Biochemist: The target is an exosome protein from the Asgard archaea, possibly a single domain of it. What is the site like?

Structural biologist: It is a face of beta strands edged by loops, with hydrophobic side chains beside charged ones. The structures are models, so every effect on binding is a prediction rather than a measurement.

Biochemist: The target sequence is: MPVKEDPIQIKEIQFSTSAHATEDLQKVREALLNLLPEHLREKVEVRDTLITGHAGNEIHLLELKVSQKKAVKEILTYLGEQLNEYDAEKLGEEFEARIDQANCFYLRLNKQAAYTGQLVVDDSDNTIRLMIKFIIYKPNPTLIPKTLAAFGIIKKD

The starting minibinder, 92 residues long, is: GGKLSKEVREYGKKISSDKLISKSAEFLRYLQENASKEDVDEFPDAFLDFLEIFDRMAPNNKEKYRKAMYDLLEVFERLAKKQGFSVLDLLQ

Structure prediction before any mutation:
Amino acid sequence: MPVKEDPIQIKEIQFSTSAHATEDLQKVREALLNLLPEHLREKVEVRDTLITGHAGNEIHLLELKVSQKKAVKEILTYLGEQLNEYDAEKLGEEFEARIDQANCFYLRLNKQAAYTGQLVVDDSDNTIRLMIKFIIYKPNPTLIPKTLAAFGIIKKD
Amino acid sequence: GGKLSKEVREYGKKISSDKLISKSAEFLRYLQENASKEDVDEFPDAFLDFLEIFDRMAPNNKEKYRKAMYDLLEVFERLAKKQGFSVLDLLQ
Repeated sequence: MPVKEDPIQIKEIQFSTSAHATEDLQKVREALLNLLPEHLREKVEVRDTLITGHAGNEIHLLELKVSQKKAVKEILTYLGEQLNEYDAEKLGEEFEARIDQANCFYLRLNKQAAYTGQLVVDDSDNTIRLMIKFIIYKPNPTLIPKTLAAFGIIKKD
Repeated sequence: GGKLSKEVREYGKKISSDKLISKSAEFLRYLQENASKEDVDEFPDAFLDFLEIFDRMAPNNKEKYRKAMYDLLEVFERLAKKQGFSVLDLLQ
């Protein structure tokens, strides 16, 4: 297998959220799209899966997945520009709690803030889930933190 | 030893939450087109239960998350088998 010059790649970014019956579905969809740079918002698809439970309770699962390399980098740059310093520091302090064994980094964003165009980390319930998946070609525990810091998503050394 | 096969239990330790959600949504759409209404009813409830627990937890809360995940995988494996699939193939 040829070894590429770059030891790390960002495979994809996924956003998902549940729209409950008490929420305006269009507003929840807009909250998702606001997490993207404006020029990308018309170029992506938000997948909507209606889940209806046995008792008739309904949730719309909204999903947005981006894996095209240029778009992924633009989104990460946008996220780093929009996150405030306090949240970036928090994400950096909590890095080990937010990374899994599949090299996925997780954070949650406030839905209401997203609807108004603001990115606010919020670990309560009823949030937008964001996952960033990395591929590592050489084992090195600093690669993901360094990459996240370069985009401004975490604040570390 | 319960109802979930050993192979699927081991895979459950490694599957990411986003993949489980995405493949569950995909399988739900398949069931709605291809399975009896009775069979479909069980899967949405398991899926909703998992989503609710996942939405209420920090990503690393292990006990409740694992139980909800394995409950979903159990229903998923049983229904996939009824439809003639290996659940591991569906989750790849």

How do they meet?

Structural biologist: Binder helices 2 and 3 cover the target's hydrophobic I51, I59 and L61 and reach its R108 and R129. Each mutant is built on, and compared with, the best design so far.

Biochemist: For binding, is S16->K with L28->K an upgrade or a downgrade?

Structural biologist: A large predicted downgrade. Binder S16 grazes target D100, C104 and Y106, and L28 in helix 2 packs against target I51. The mutant has no reliable pose. Burying a charge against isoleucine may be costly, but either lysine could be responsible.

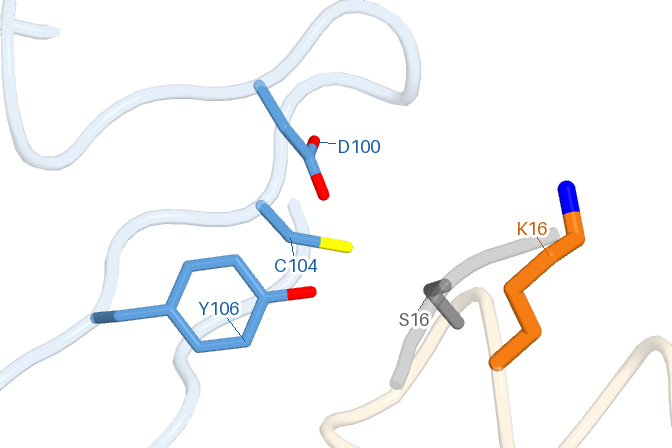
S16->K laid onto the earlier pose near target D100, C104 and Y106, with the old side chain gray, the new orange and target residues blue. Throughout, dashed lines are the polar contacts of just the one model drawn; only those that persist from model to model count as bonds in the text.

Biochemist: Tell me what A25->G with L48->A does to affinity.

Structural biologist: It raises predicted affinity, and both are kept. Position 25 trades packing on target T49 for a brush with L61. In helix 3, L48 presses on target I51 and I59, while alanine just skims them. Binder D18 gains a salt bridge to target R108, so the smaller residues may let the helices settle differently.

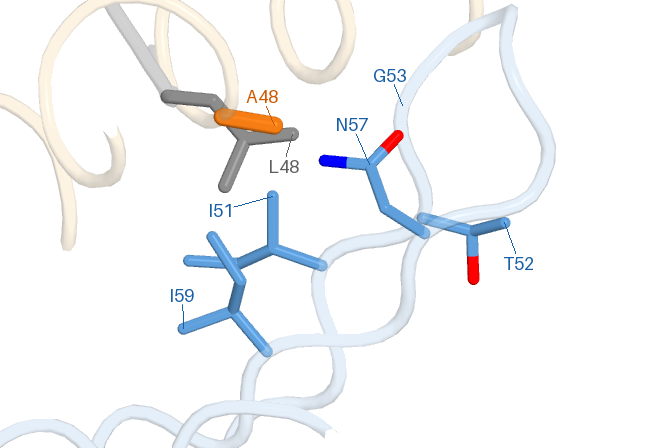
L48->A beside target I51, G53, N57 and I59.

Biochemist: Might A48->I, D49->E, E52->I and F54->I together bind more poorly?

Structural biologist: Yes, far poorer binding is expected. I48 packs on target I51, but binder 52 loses its hydrogen bond to target N57, 49 its light touch on H54, and 54 most of its contact with R108. The pose shifts and D18's salt bridge breaks, perhaps from crowding at 48.

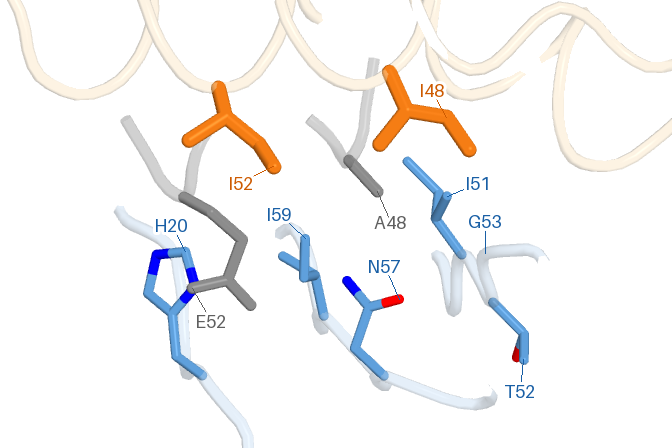
A48->I and E52->I near target H20, I51, N57 and I59.

Biochemist: What happens to binding with L28->V and P44->S?

Structural biologist: It improves in the model, and both stay. Valine withdraws from target I51 and only brushes T49, while serine, like proline, lightly touches target I51 through G53. Binder R29 gains packing on T49, and Q32 a hydrogen bond to the target's L50 backbone, suggesting a closer fit for helix 2.

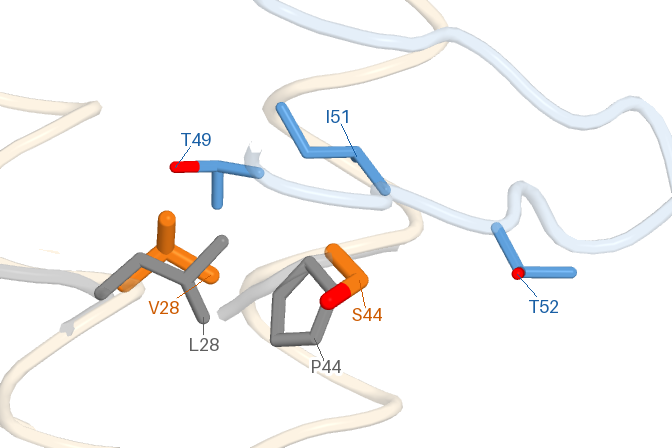
P44->S and L28->V near target T49, I51 and T52.

Biochemist: Do K19->R and S22->I, in helix 2, make the binder less effective?

Structural biologist: No, it is predicted to be about equally effective, so neither is kept. Arginine preserves the salt bridge to target D100 and adds a hydrogen bond to Y106. Position 22 goes from grazing target Q14 to packing on M131. Binder R29 loses its hydrogen bond to T49, possibly offsetting these gains.

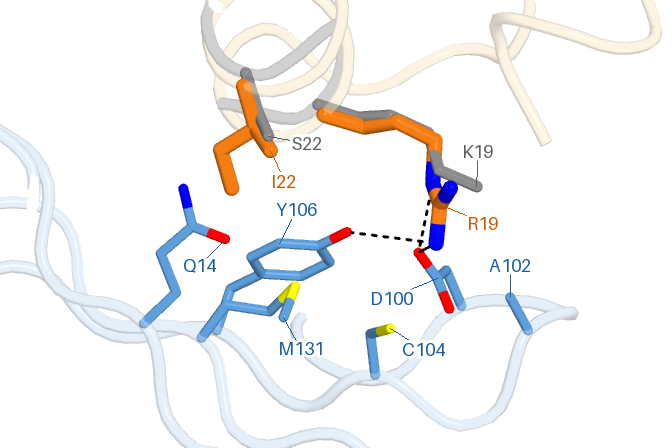
K19->R and S22->I near target Q14, D100, Y106 and M131.

Biochemist: Report the expected outcome of S44->N, F47->I, A48->M and R56->T.

Structural biologist: Likely much impaired. N44 bonds to the target's T52 backbone and M48 spreads across I51, N57 and I59, but binder 47 loses target L61, 56 leaves H20, and the pose shifts. Extra contacts need not mean a better fit.

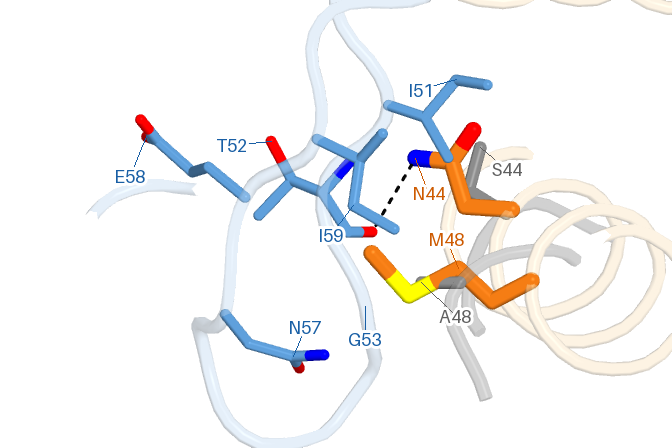
A48->M and S44->N along target I51, T52, N57 and I59.

Biochemist: Is S22->K with R56->E an upgrade or a downgrade?

Structural biologist: A sideways move, by prediction, and not adopted. Lysine reaches further than serine, lying against target Q14 and M131, while binder 56 gives up target H20 and barely reaches D125. Both positions seem tolerant, or the effects cancel.

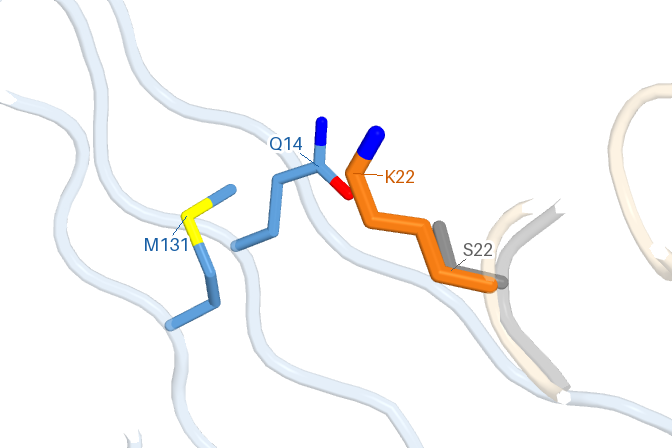
S22->K beside target Q14 and M131.

Biochemist: What do S17->N and F47->M do to affinity?

Structural biologist: They lower it, in the prediction. Binder 17 loses a faint contact with target R108. The F47 ring spans target I51 and L61, while flexible methionine holds only I51. Either loss might contribute.

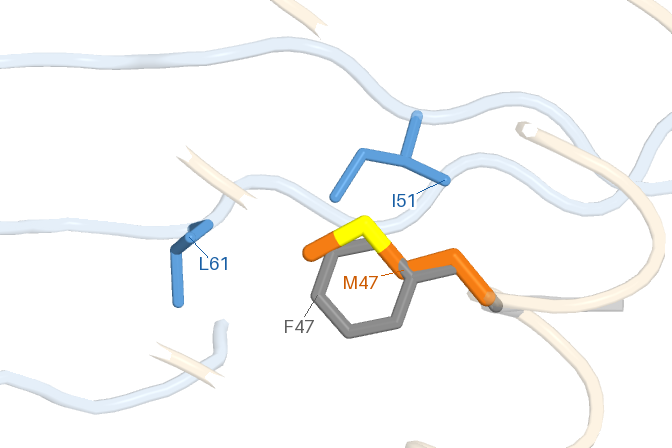
F47->M beside target I51 and L61.

Biochemist: Might D45->N with L51->I bind more poorly?

Structural biologist: No, binding should be similar, so the best design so far stands. Binder 45 exchanges a hydrogen bond to the target's H54 backbone for a backbone bond with T52, still packing on H54. Either hydrophobic residue at binder 51 covers target I59.

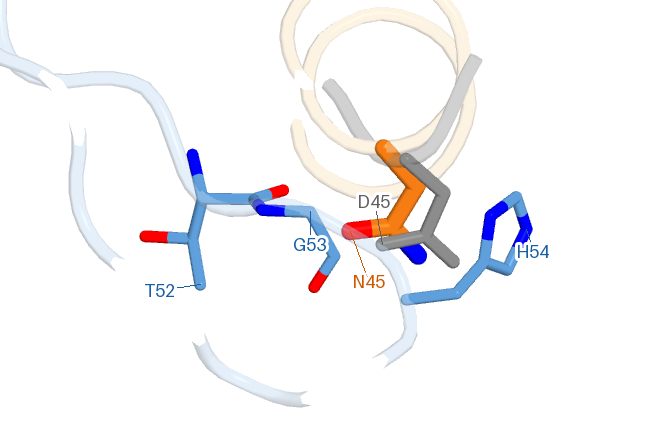
D45->N beside target T52, G53 and H54.

Biochemist: What happens if we go with I21->M, R29->S, L51->M and E52->N?

Structural biologist: Predicted binding weakens. Binder 21 still rests on target R129, and M51 extends from I59 to target I51 and L61. However, S29 lacks arginine's salt bridge to target E63, and N52 keeps the hydrogen bond to H20 but loses N57 and I59. These shorter side chains may lack the reach.

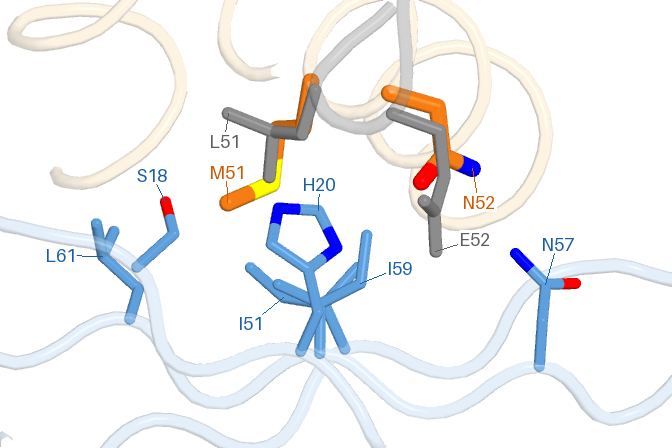
L51->M and E52->N near target H20, I51, N57, I59 and L61.

Biochemist: Do R29->Q and F54->Y make the binder less effective?

Structural biologist: Yes, less effective in the model. Tyrosine keeps the packing on target R108 and adds a hydrogen bond. Glutamine retains target T49 and removes a like charge near R47, but forfeits the E63 salt bridge, which may matter more.

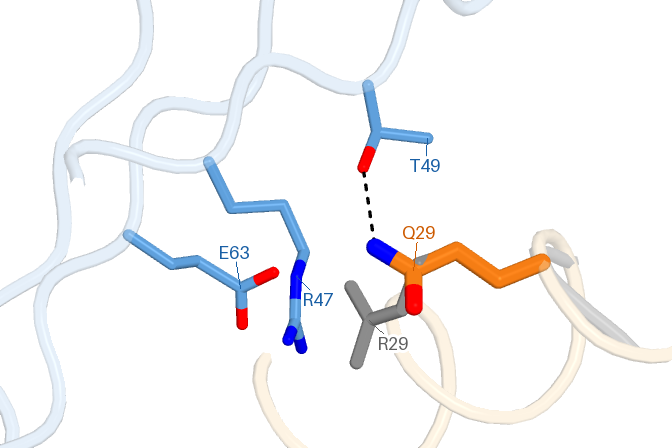
R29->Q beside target R47, T49 and E63.

Biochemist: Report the expected outcome of I21->F, S44->N, A48->F and R56->E.

Structural biologist: Likely severely impaired. F21 broadens its contacts beyond target R129 to S16, T17 and L61, N44 packs on I51, and E56 leaves H20. F48 lies across target I51, N57 and I59, and binder E52 loses its bond to N57. Bulk at 48 is again a suspect, though not isolated.

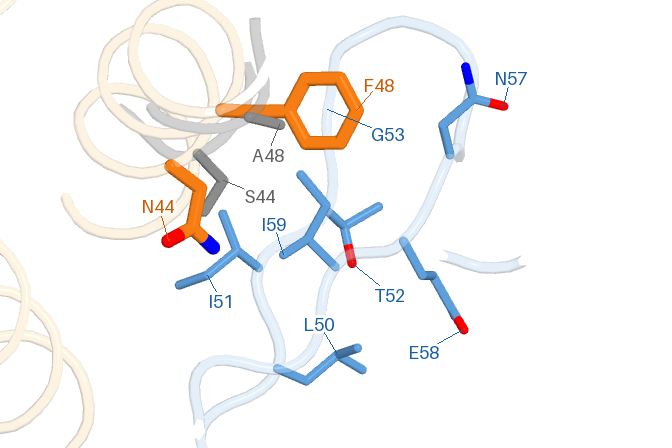
A48->F and S44->N along target I51, G53, N57 and I59.

Biochemist: Is F47->L with F54->E an upgrade or a downgrade?

Structural biologist: Neither, as modeled, and it is set aside. Glutamate replaces ring packing on target R108 with a salt bridge. Leucine holds target I51 but loses L61, as methionine did, so losing L61 does not always bring a net penalty.

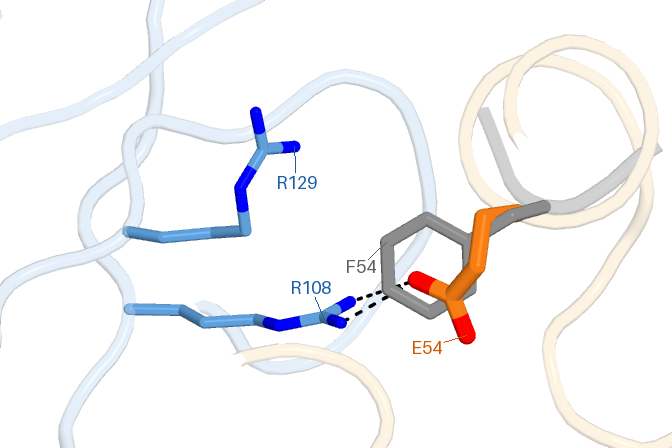
F54->E beside target R108 and R129.

Biochemist: Tell me what S22->I, D45->A, F54->Y and A58->G do to affinity.

Structural biologist: They raise predicted affinity, and all are carried forward. I22 packs on target M131, and Y54 hydrogen-bonds to R108. A45 gives up its backbone hydrogen bond but lies against target G53 and H54, while G58, in a loop, newly brushes S124 and D125. Binder S44 and A48 now pack on target I51, suggesting closer seating. No single mutation can take the credit.

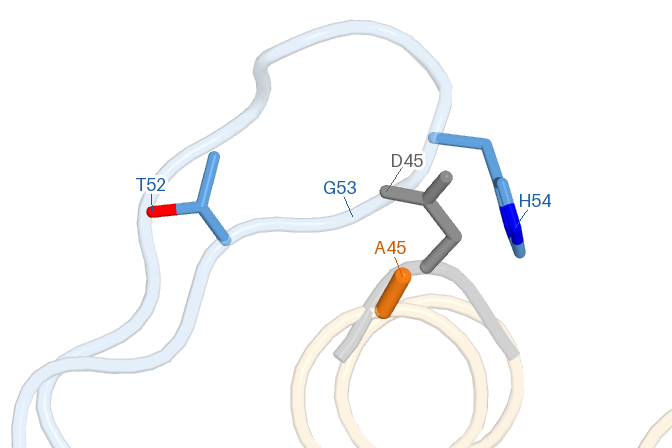
D45->A beside target T52, G53 and H54.

Biochemist: Might G25->K with E52->L bind more poorly?

Structural biologist: Yes, much poorer binding is expected, with no dependable pose. Binder G25 sits near target L61 and E63, where lysine may not fit, and leucine cannot make E52's hydrogen bonds to target H20 and N57.

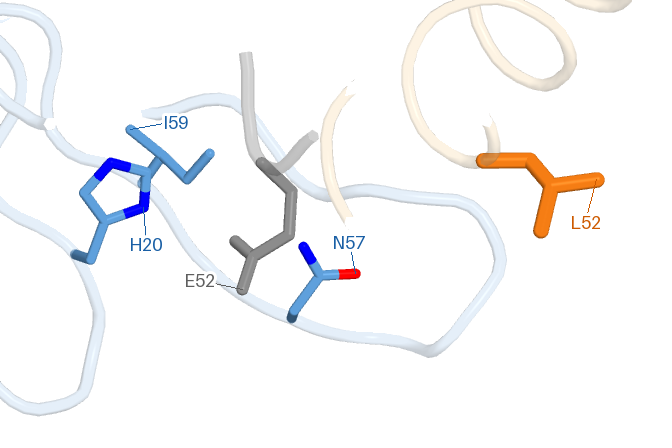
E52->L laid onto the earlier pose near target H20, N57 and I59.

Biochemist: What happens with V28->L, S44->K, A45->N and R56->K?

Structural biologist: Predicted binding is roughly unchanged, so none is kept. Binder 28 and 56 remain light contacts. K44 and N45 add hydrogen bonds to the target backbone at L50 and T52, but binder L51 loses target I59, perhaps canceling the benefit.

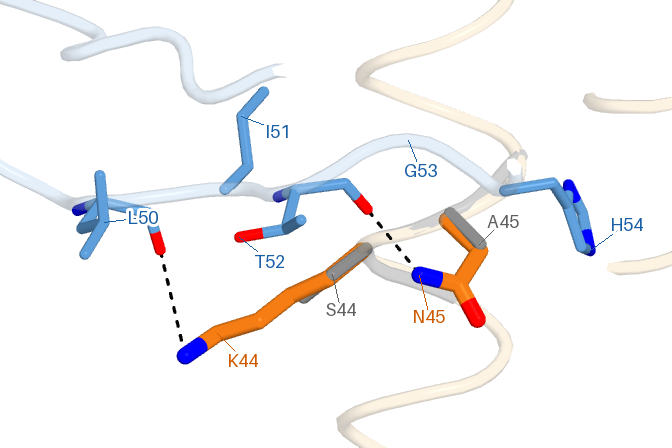
A45->N and S44->K along target L50, I51, T52 and H54.

Biochemist: Do S44->N and G58->K make the binder less effective?

Structural biologist: Yes, by prediction. Asparagine packs on target I51 as serine does, but K58 makes no steady contact, and neighboring P59 loses target R108, D123 and S124. Glycine may allow a loop shape that lysine disfavors.

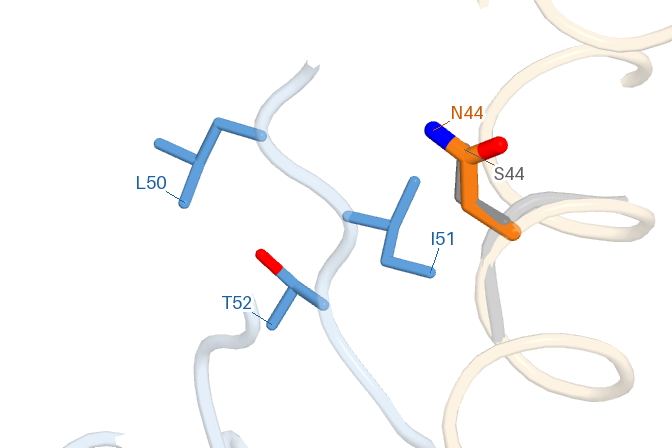
S44->N beside target L50, I51 and T52.

Biochemist: Which design comes out best?

Structural biologist: The one carrying S22->I, A25->G, L28->V, P44->S, D45->A, L48->A, F54->Y and A58->G. It has a confidently modeled interface and is predicted to bind far better than the start.

Its sequence is: GGKLSKEVREYGKKISSDKLIIKSGEFVRYLQENASKEDVDEFSAAFADFLEIYDRMGPNNKEKYRKAMYDLLEVFERLAKKQGFSVLDLLQ

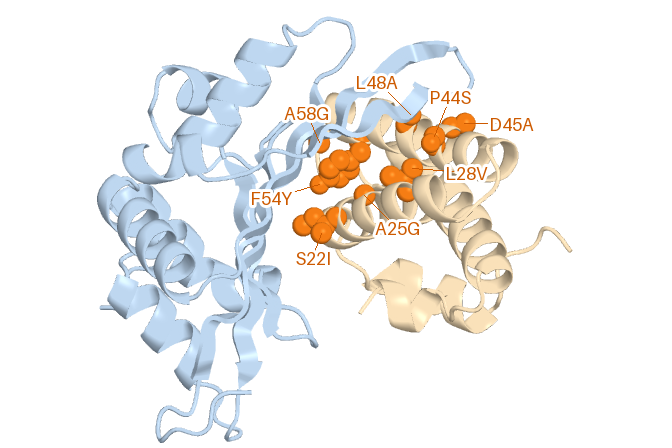
The final complex, with the target pale blue, the binder pale orange and side chains that differ from the start as orange spheres.

Biochemist: So what does this target want from a binder?

Structural biologist: The predictions favor hydrophobic side chains at binder 47 and 51 over target I51, L61 and I59, with small residues at 25 and 48 and perhaps glycine at 58. Around that center they favor matched polar partners: binder D18 and Y54 with target R108, K19 with D100, R29 with E63, E52 with H20 and N57, and D55 with R129. Most mutations come in groups, so individual roles remain inferences. The models argue against bulk at 48, lysine at 25 or 28, and giving up the charged, long-reaching side chains at 29 and 52.